# Minibinder variants against the Bsr4717 protein

The target is the Bsr4717 protein from Bacteroidales.

Target sequence: MTRDSKFINNESEHQYEFHVEGYVAKIEYLKSANGEIYLTHTGVPAELGGKGIGSQLVEKVLNDIEQQGLHVIPRCPFVSDYIQKHPEWERIVLKNS

Starting binder sequence: SPYEDFDRAELRRYIRSVFDALEELLDKLRAGEDPAEVLRDAARQIEDGALAIAVLDPALGREFRAEAYRSFREKDRERLKRLRREVMGRV

Structure prediction before any mutation:
Amino acid sequence: MTRDSKFINNESEHQYEFHVEGYVAKIEYLKSANGEIYLTHTGVPAELGGKGIGSQLVEKVLNDIEQQGLHVIPRCPFVSDYIQKHPEWERIVLKNS
Amino acid sequence: SPYEDFDRAELRRYIRSVFDALEELLDKLRAGEDPAEVLRDAARQIEDGALAIAVLDPALGREFRAEAYRSFREKDRERLKRLRREVMGRV
Repeated sequence: MTRDSKFINNESEHQYEFHVEGYVAKIEYLKSANGEIYLTHTGVPAELGGKGIGSQLVEKVLNDIEQQGLHVIPRCPFVSDYIQKHPEWERIVLKNS
Repeated sequence: SPYEDFDRAELRRYIRSVFDALEELLDKLRAGEDPAEVLRDAARQIEDGALAIAVLDPALGREFRAEAYRSFREKDRERLKRLRREVMGRV
């Protein structure tokens, strides 16, 4: 087991980061005045491709948002597709109407 | 528009990320990677980006939408680069 990875919320850059093997995968966000989190762009470096890092990052981000008691609005395809495959996460998706 | 409550700095930050995403997708399209998926993802990003831009400048939002779709239809990386400069210079 290795301790080479770190997950952080980089609030000054408005993005979650997953540091793996010297590379950084990220999910950028906007936070509304009501505290709703719009997940707007997912970037996984090519060097980390094919290792499930993007999915791990989304799971960590959704856990963090849930622990804060906030709701998420997926505005990037990667996160939307992840939630479609893992529909239990609908419990924190803001149902807008 | 879901973006009407964000300020100019926040929208500018998001619009920049839209261009980052579109440039990545266009590079994949030009490399022949998963073209149907890439085009679907690009369309979603273009439509959402146009909504964000339109909060600041409705005419620019329409121009962005048309030019971004054209960039993907023609696989024209230079057109997308010029569009980025124009939009980011006006928002």

All structures here are predicted by computer, and each outcome is calculated from the modelled interface rather than measured.

1. The binder mutations F6M, in the N-terminal loop, and Q45I, in helix 2, together send computed binding sharply down. Before the change, F6 lies against target L30, S32 and Y38, while Q45 only grazes target T40 and P77. The variant cannot be placed reliably on the target. A flexible methionine may be a poor substitute for the flat ring, but its effect cannot be separated from that of Q45I. The starting design remains the running best.

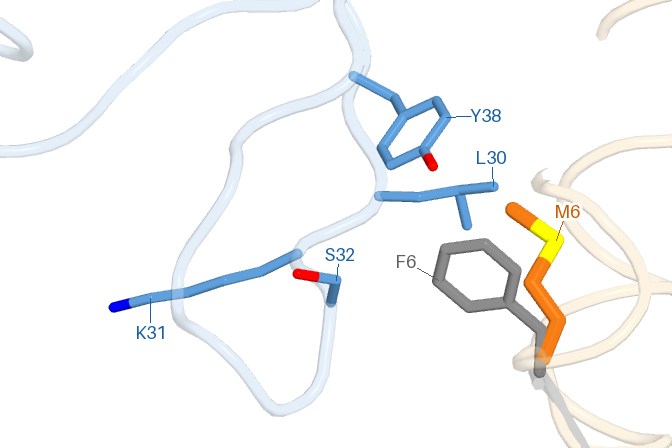
F6M beside target L30, K31, S32 and Y38, with the variant overlaid on the earlier pose, the old side chain gray, the new one orange and target residues blue. The close-ups each come from a single predicted structure, whose polar contacts are dashed; some don't hold up in repeat predictions, and the text doesn't count them.

2. E37K, in helix 2, is predicted to strengthen binding greatly. The glutamate has no lasting contact with the target, whereas the lysine forms a salt bridge with target D81. Binder D20 also settles against target H41. The likely reason for the gain is that an acidic patch on the target helix now faces a long, positively charged side chain. This variant becomes the running best.

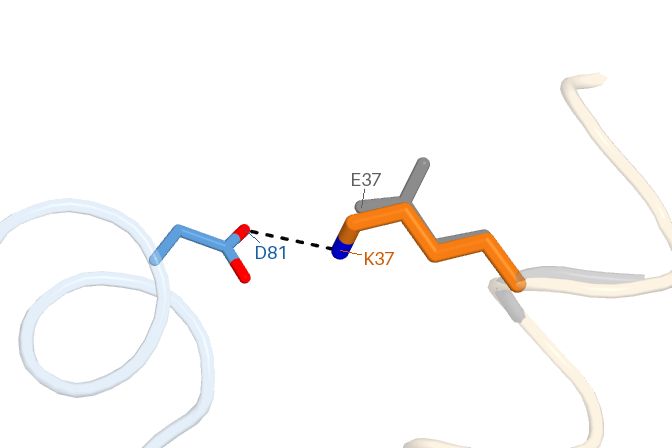
E37K and target D81, with the old binder superimposed on the new pose.

3. With E10N in helix 1 and K37H in helix 2, predicted binding is much reduced, and neither mutation is kept. Binder position 10 stays peripheral, brushing target L30 and K31 and now H14 as well. Histidine, shorter than lysine and mostly uncharged, loses the salt bridge to target D81, which is probably the main cost. The hydrogen bond from binder Y3 to target R75 also goes, as does the contact of binder D20 with target H41.

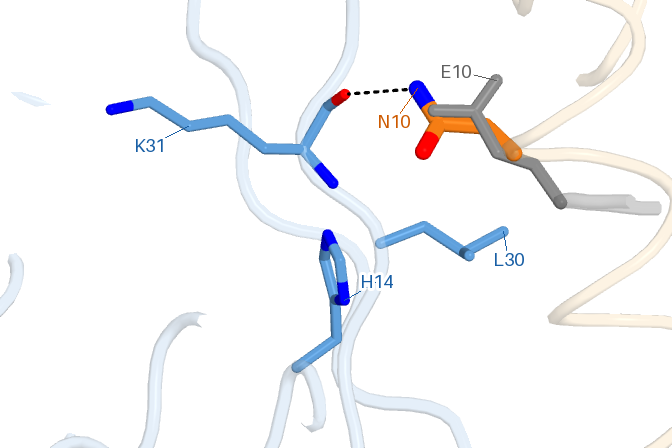
E10N with target H14, L30 and K31.

4. Pairing D5Q in the N-terminal loop with L25M in helix 1 improves the modelled interface. Neither original residue engages the target consistently, but Q5 now rests against target S32 and M25 against target P77. Methionine's longer, pliable side chain plausibly suits the nonpolar proline ring, although either mutation could account for the gain. Both join E37K in the running best.

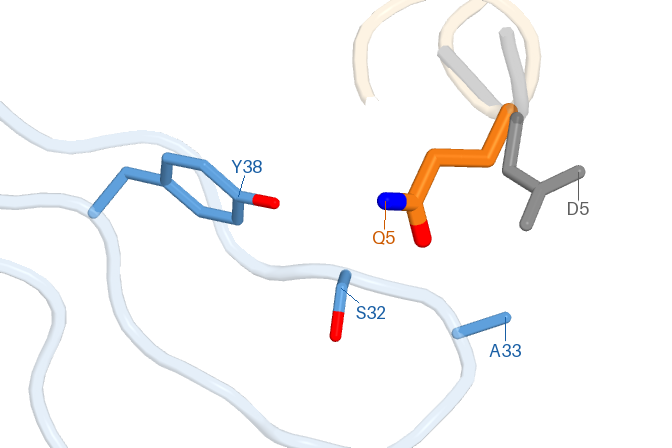
D5Q with target S32, A33 and Y38.

5. Y14F and S17A each remove a hydroxyl from helix 1, and computed binding falls steeply. F14 keeps the tyrosine's contacts with target L30 and T40. S17 sits loosely by target E28, T40 and H41, while A17 lies against H41, and binder E24 loses its hydrogen bond to that histidine. This polar patch may prefer serine to alanine, though the pair alone cannot show which mutation is responsible. The running best stays as it is.

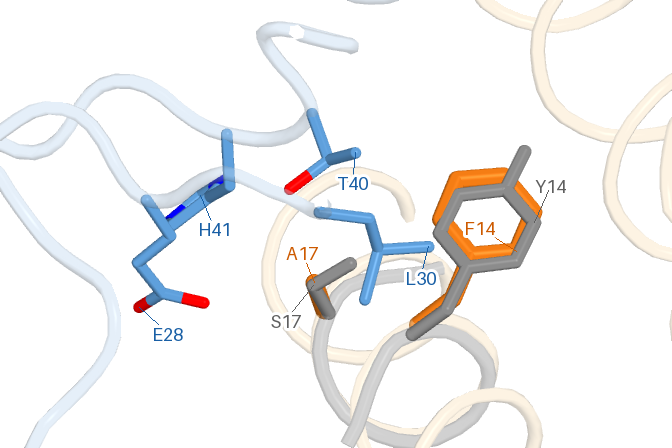
Y14F and S17A with target E28, L30, T40 and H41.

6. Predicted binding is essentially unchanged by P2L in the N-terminal loop together with E10Q in helix 1. L2 makes fuller contact with target Y38 than the proline does, and Q10 turns a glancing contact into a hydrogen bond with the backbone of target K31. Meanwhile, binder D20 loses its packing against target H41. These changes may cancel or may each matter little, and the mutations are not carried forward.

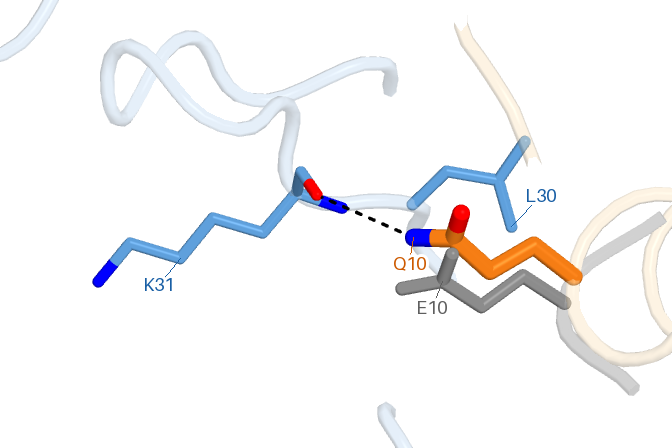
E10Q with target L30 and K31.

7. Y14F, this time with V91I at the binder's C-terminus, leaves computed binding about level. The ring at position 14 still meets target L30 and T40, position 91 stays out of the interface, and binder R16 picks up a salt bridge to target E28. The tyrosine hydroxyl therefore looks dispensable, which points to S17A as the likelier cause of the drop in variant 5. The running best does not change.

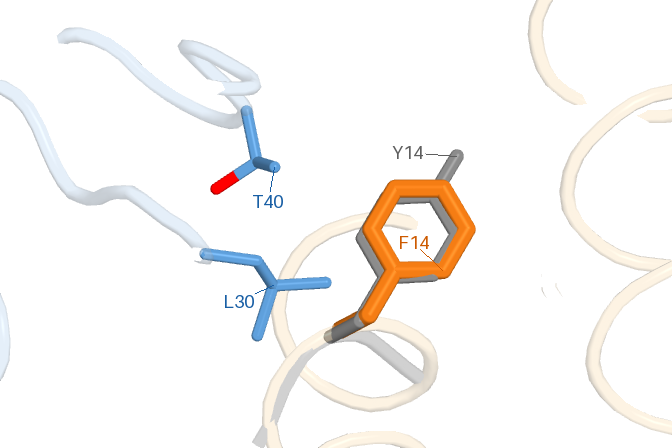
Y14F with target L30 and T40.

8. D41S and D48Q neutralize two acids on helix 2, and the modelled interface deteriorates badly. In the running best, D41 lies against target P77 and D48 forms a salt bridge with target R75. The variant has no dependable docked arrangement, so its contacts cannot be read. Losing the charge pair is a plausible cause, but D41S may contribute too. Both mutations are dropped.

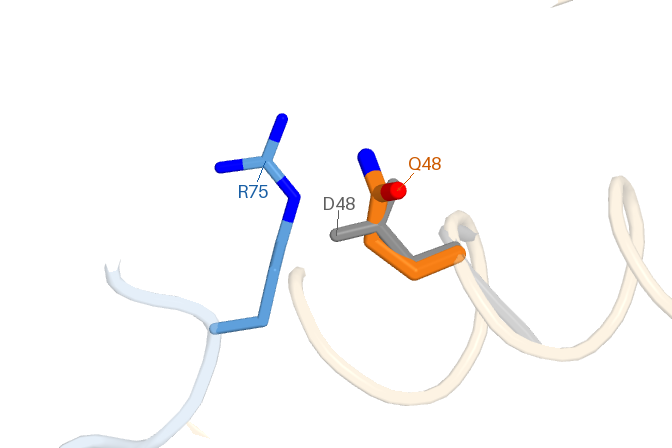
D48Q and target R75, with the variant overlaid on the earlier design's pose.

9. On its own, Q5V in the N-terminal loop is predicted to weaken binding severely, so the running best keeps Q5. The glutamine contacts target S32, while with valine the binder's placement becomes uncertain. Losing that contact is unlikely to be the whole explanation, since earlier designs dock with an aspartate here that does not engage the target. Perhaps this loop accepts polar residues more readily than a hydrophobic, beta-branched one, which restricts the backbone.

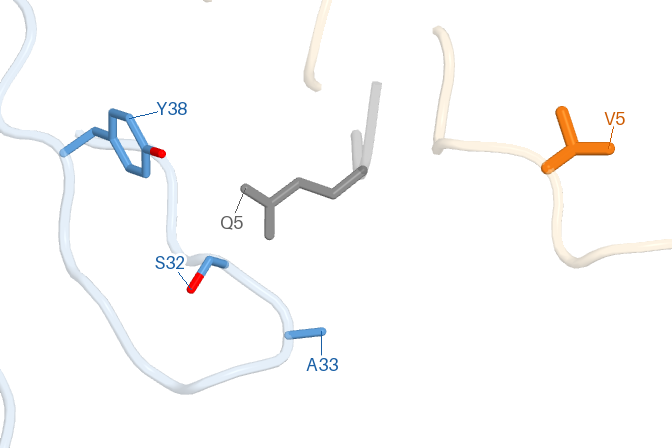
Q5V with target S32, A33 and Y38, the variant superimposed on the earlier pose.

10. The hydrophobic replacements D41I and D48L in helix 2 greatly reduce predicted binding and are discarded. The aspartates meet target P77 and R75 respectively, but the variant yields no trustworthy binding geometry. Isoleucine might seem a reasonable neighbour for proline, yet leucine offers nothing to an arginine's charge. As in variant 8, both positions change at once, so the loss cannot be assigned to either.

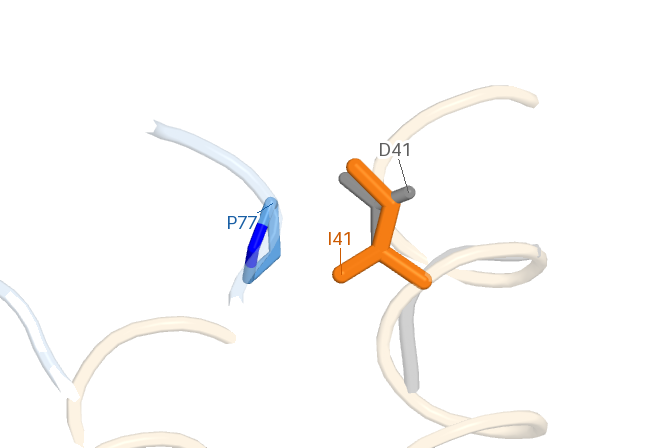
D41I and target P77, with the variant placed on the earlier design's pose.

11. When D48Q is made alone, computed binding goes down a long way. The glutamine still lies against target R75 and hydrogen-bonds to it, and binder S17 even gains a hydrogen bond to target E28, but the salt bridge is gone. A neutral partner for R75 thus appears to be no substitute for a negative charge, which could also explain much of the loss in variants 8 and 10. The running best retains D48.

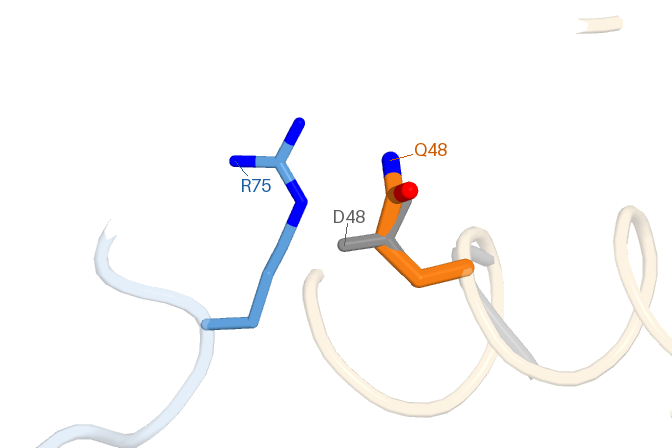
D48Q with target R75.

12. A variant combining P2V in the N-terminal loop with D48M in helix 2 is predicted to diminish binding heavily, and it is set aside. P2 only skims target Y38, whereas D48 holds the salt bridge to target R75. No reliable complex emerges after the change. A role for P2V cannot be excluded, but the result matches the earlier variants that remove the charge at binder position 48.

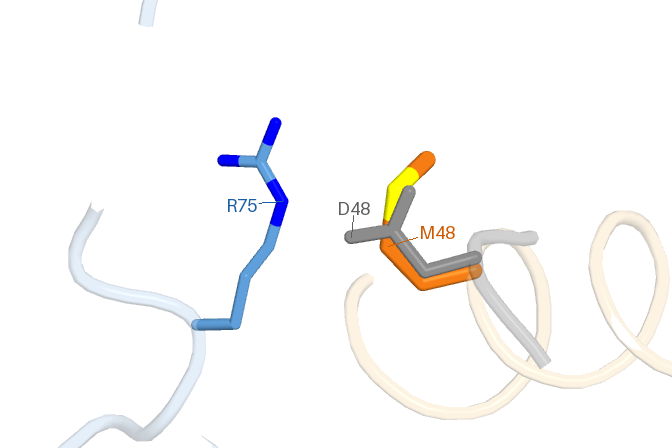
D48M and target R75, with the variant overlaid on the earlier pose.

13. Y3F in the N-terminal loop and A21D in helix 1 make no appreciable difference to predicted binding. F3 gives up the tyrosine's contact with target Y38. D21 hydrogen-bonds to target H41, which the alanine hardly reaches, but binder E24 loses its own bond to H41, so the histidine in effect trades partners. Binder R16 gains a salt bridge to target E28, and binder D48 fits more closely against target R75. Gains and losses seem to balance, and the running best stands.

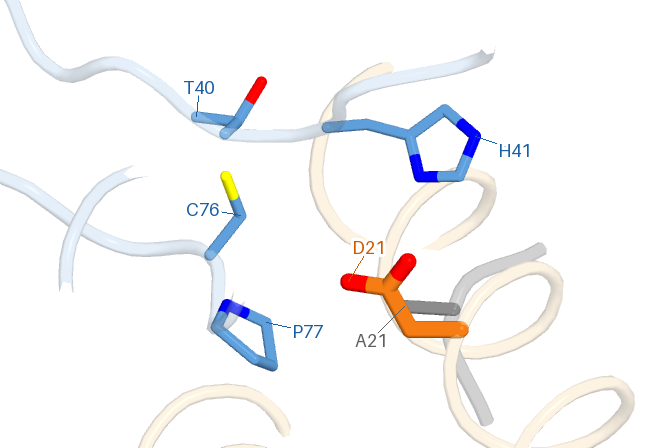
A21D with target T40, H41, C76 and P77.

14. The helix 1 mutation D20Y lowers computed binding and is not kept. D20 touches target H41 but also sits near the like charge of target E28, so replacing it looks attractive. The tyrosine removes that repulsion and keeps the H41 contact, and binder S17 gains a hydrogen bond to target E28. These contacts do not explain the decline.

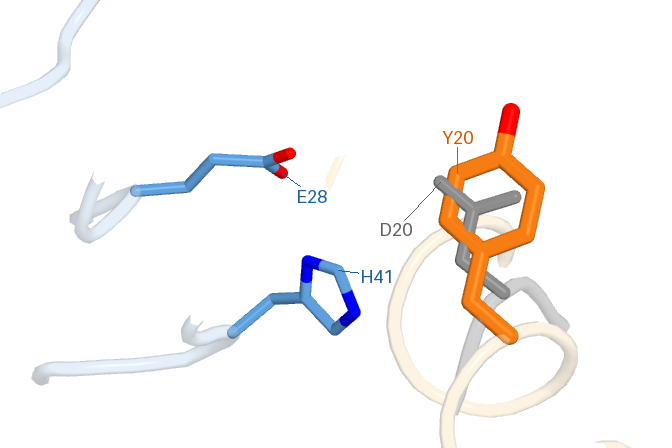
D20Y with target E28 and H41.

15. Y14F combined with A21N, both in helix 1, is predicted to boost binding. F14 keeps its contacts with target L30 and T40 and adds R75. Where A21 merely brushes target H41, N21 hydrogen-bonds to the backbone of target T40 and fits against C76 and P77. Between the two mutations, binder S17 now lies against target T40 and hydrogen-bonds to both T40 and E28. Since Y14F makes little difference in variant 7, the asparagine, whose amide can both donate and accept hydrogen bonds, is the likelier contributor, though it is not tested alone and the two may cooperate. Both enter the running best.

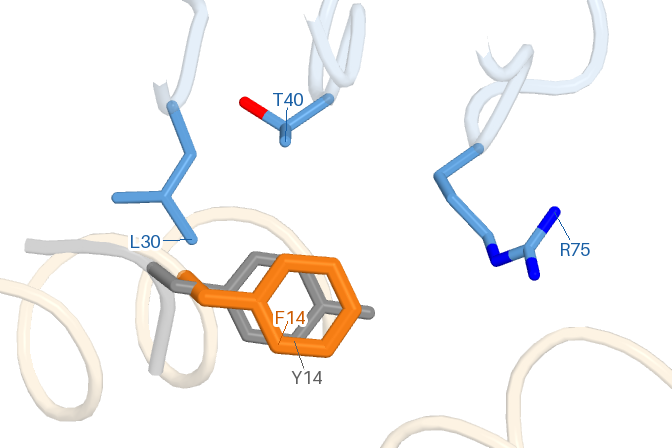
Y14F with target L30, T40 and R75.

16. Shortening a helix 1 side chain with E24D leaves predicted binding about the same. The glutamate hydrogen-bonds to target H41, which the aspartate scarcely reaches. Binder N21 takes up a hydrogen bond to H41 instead, and binder Q5 gains one to target Y38. As in variant 13, another residue seems able to stand in as the histidine's partner. The running best keeps E24.

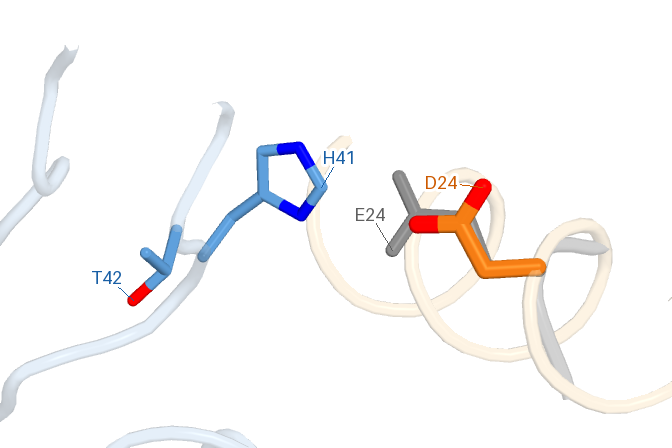
E24D with target H41 and T42.

17. A36E and R44E make helix 2 more negative, and computed binding holds steady. Neither position has a persistent contact with the target before or after the change. R44 does form a salt bridge with target D81 in the starting design, but binder K37 fills that role in the running best, which probably explains why the charge reversal is tolerated. Neither mutation is adopted.

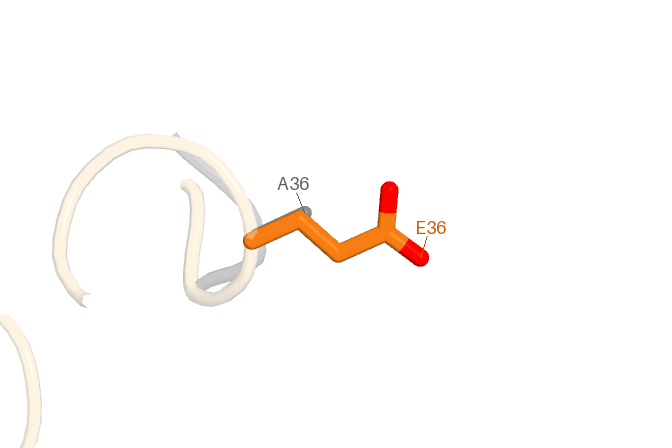
A36E, with no target residue near enough to be drawn.

The best design overall is variant 15, which carries D5Q, Y14F, A21N, L25M and E37K. Its predicted binding is far better than that of the starting design, and its interface is modelled with confidence.

Final binder sequence: SPYEQFDRAELRRFIRSVFDNLEEMLDKLRAGEDPAKVLRDAARQIEDGALAIAVLDPALGREFRAEAYRSFREKDRERLKRLRREVMGRV

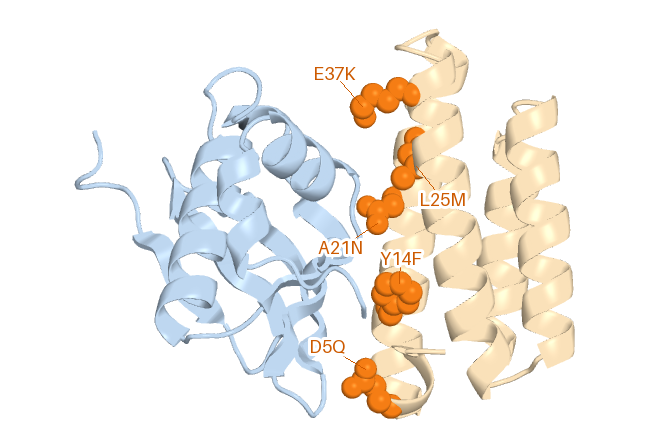
The whole final complex, with the target pale blue, the binder pale orange and the side chains that differ from the start shown as orange spheres.

Against this target, the predictions favor complementary charges on binder helix 2: a lysine at 37 for target D81 and an aspartate at 48 for target R75. Each is supported by a single-mutation variant with a large effect. On helix 1, they favor an aromatic ring at 14 over target L30 and T40, a small hydroxyl side chain at 17 for target E28 and T40, and a hydrogen-bond partner for target H41 at either 21 or 24. Asparagine at 21, reaching the target's T40 backbone, and methionine at 25, against target P77, are also favored, although each arrives with another mutation. In the N-terminal loop, the preferred residues are glutamine at 5 beside target S32 and, on less direct evidence, phenylalanine at 6 against target L30, S32 and Y38.

The predictions argue against removing the charge at binder position 48, even when a hydrogen bond survives, and against valine at 5 or tyrosine at 20. Histidine at 37, alanine at 17 and the F6M and Q45I pair also look unfavorable, though the evidence comes only from double mutants. Extra contacts from binder positions 2, 10 and 16 come with no net gain, so a new contact is best judged alongside what the rest of the modelled interface gives up.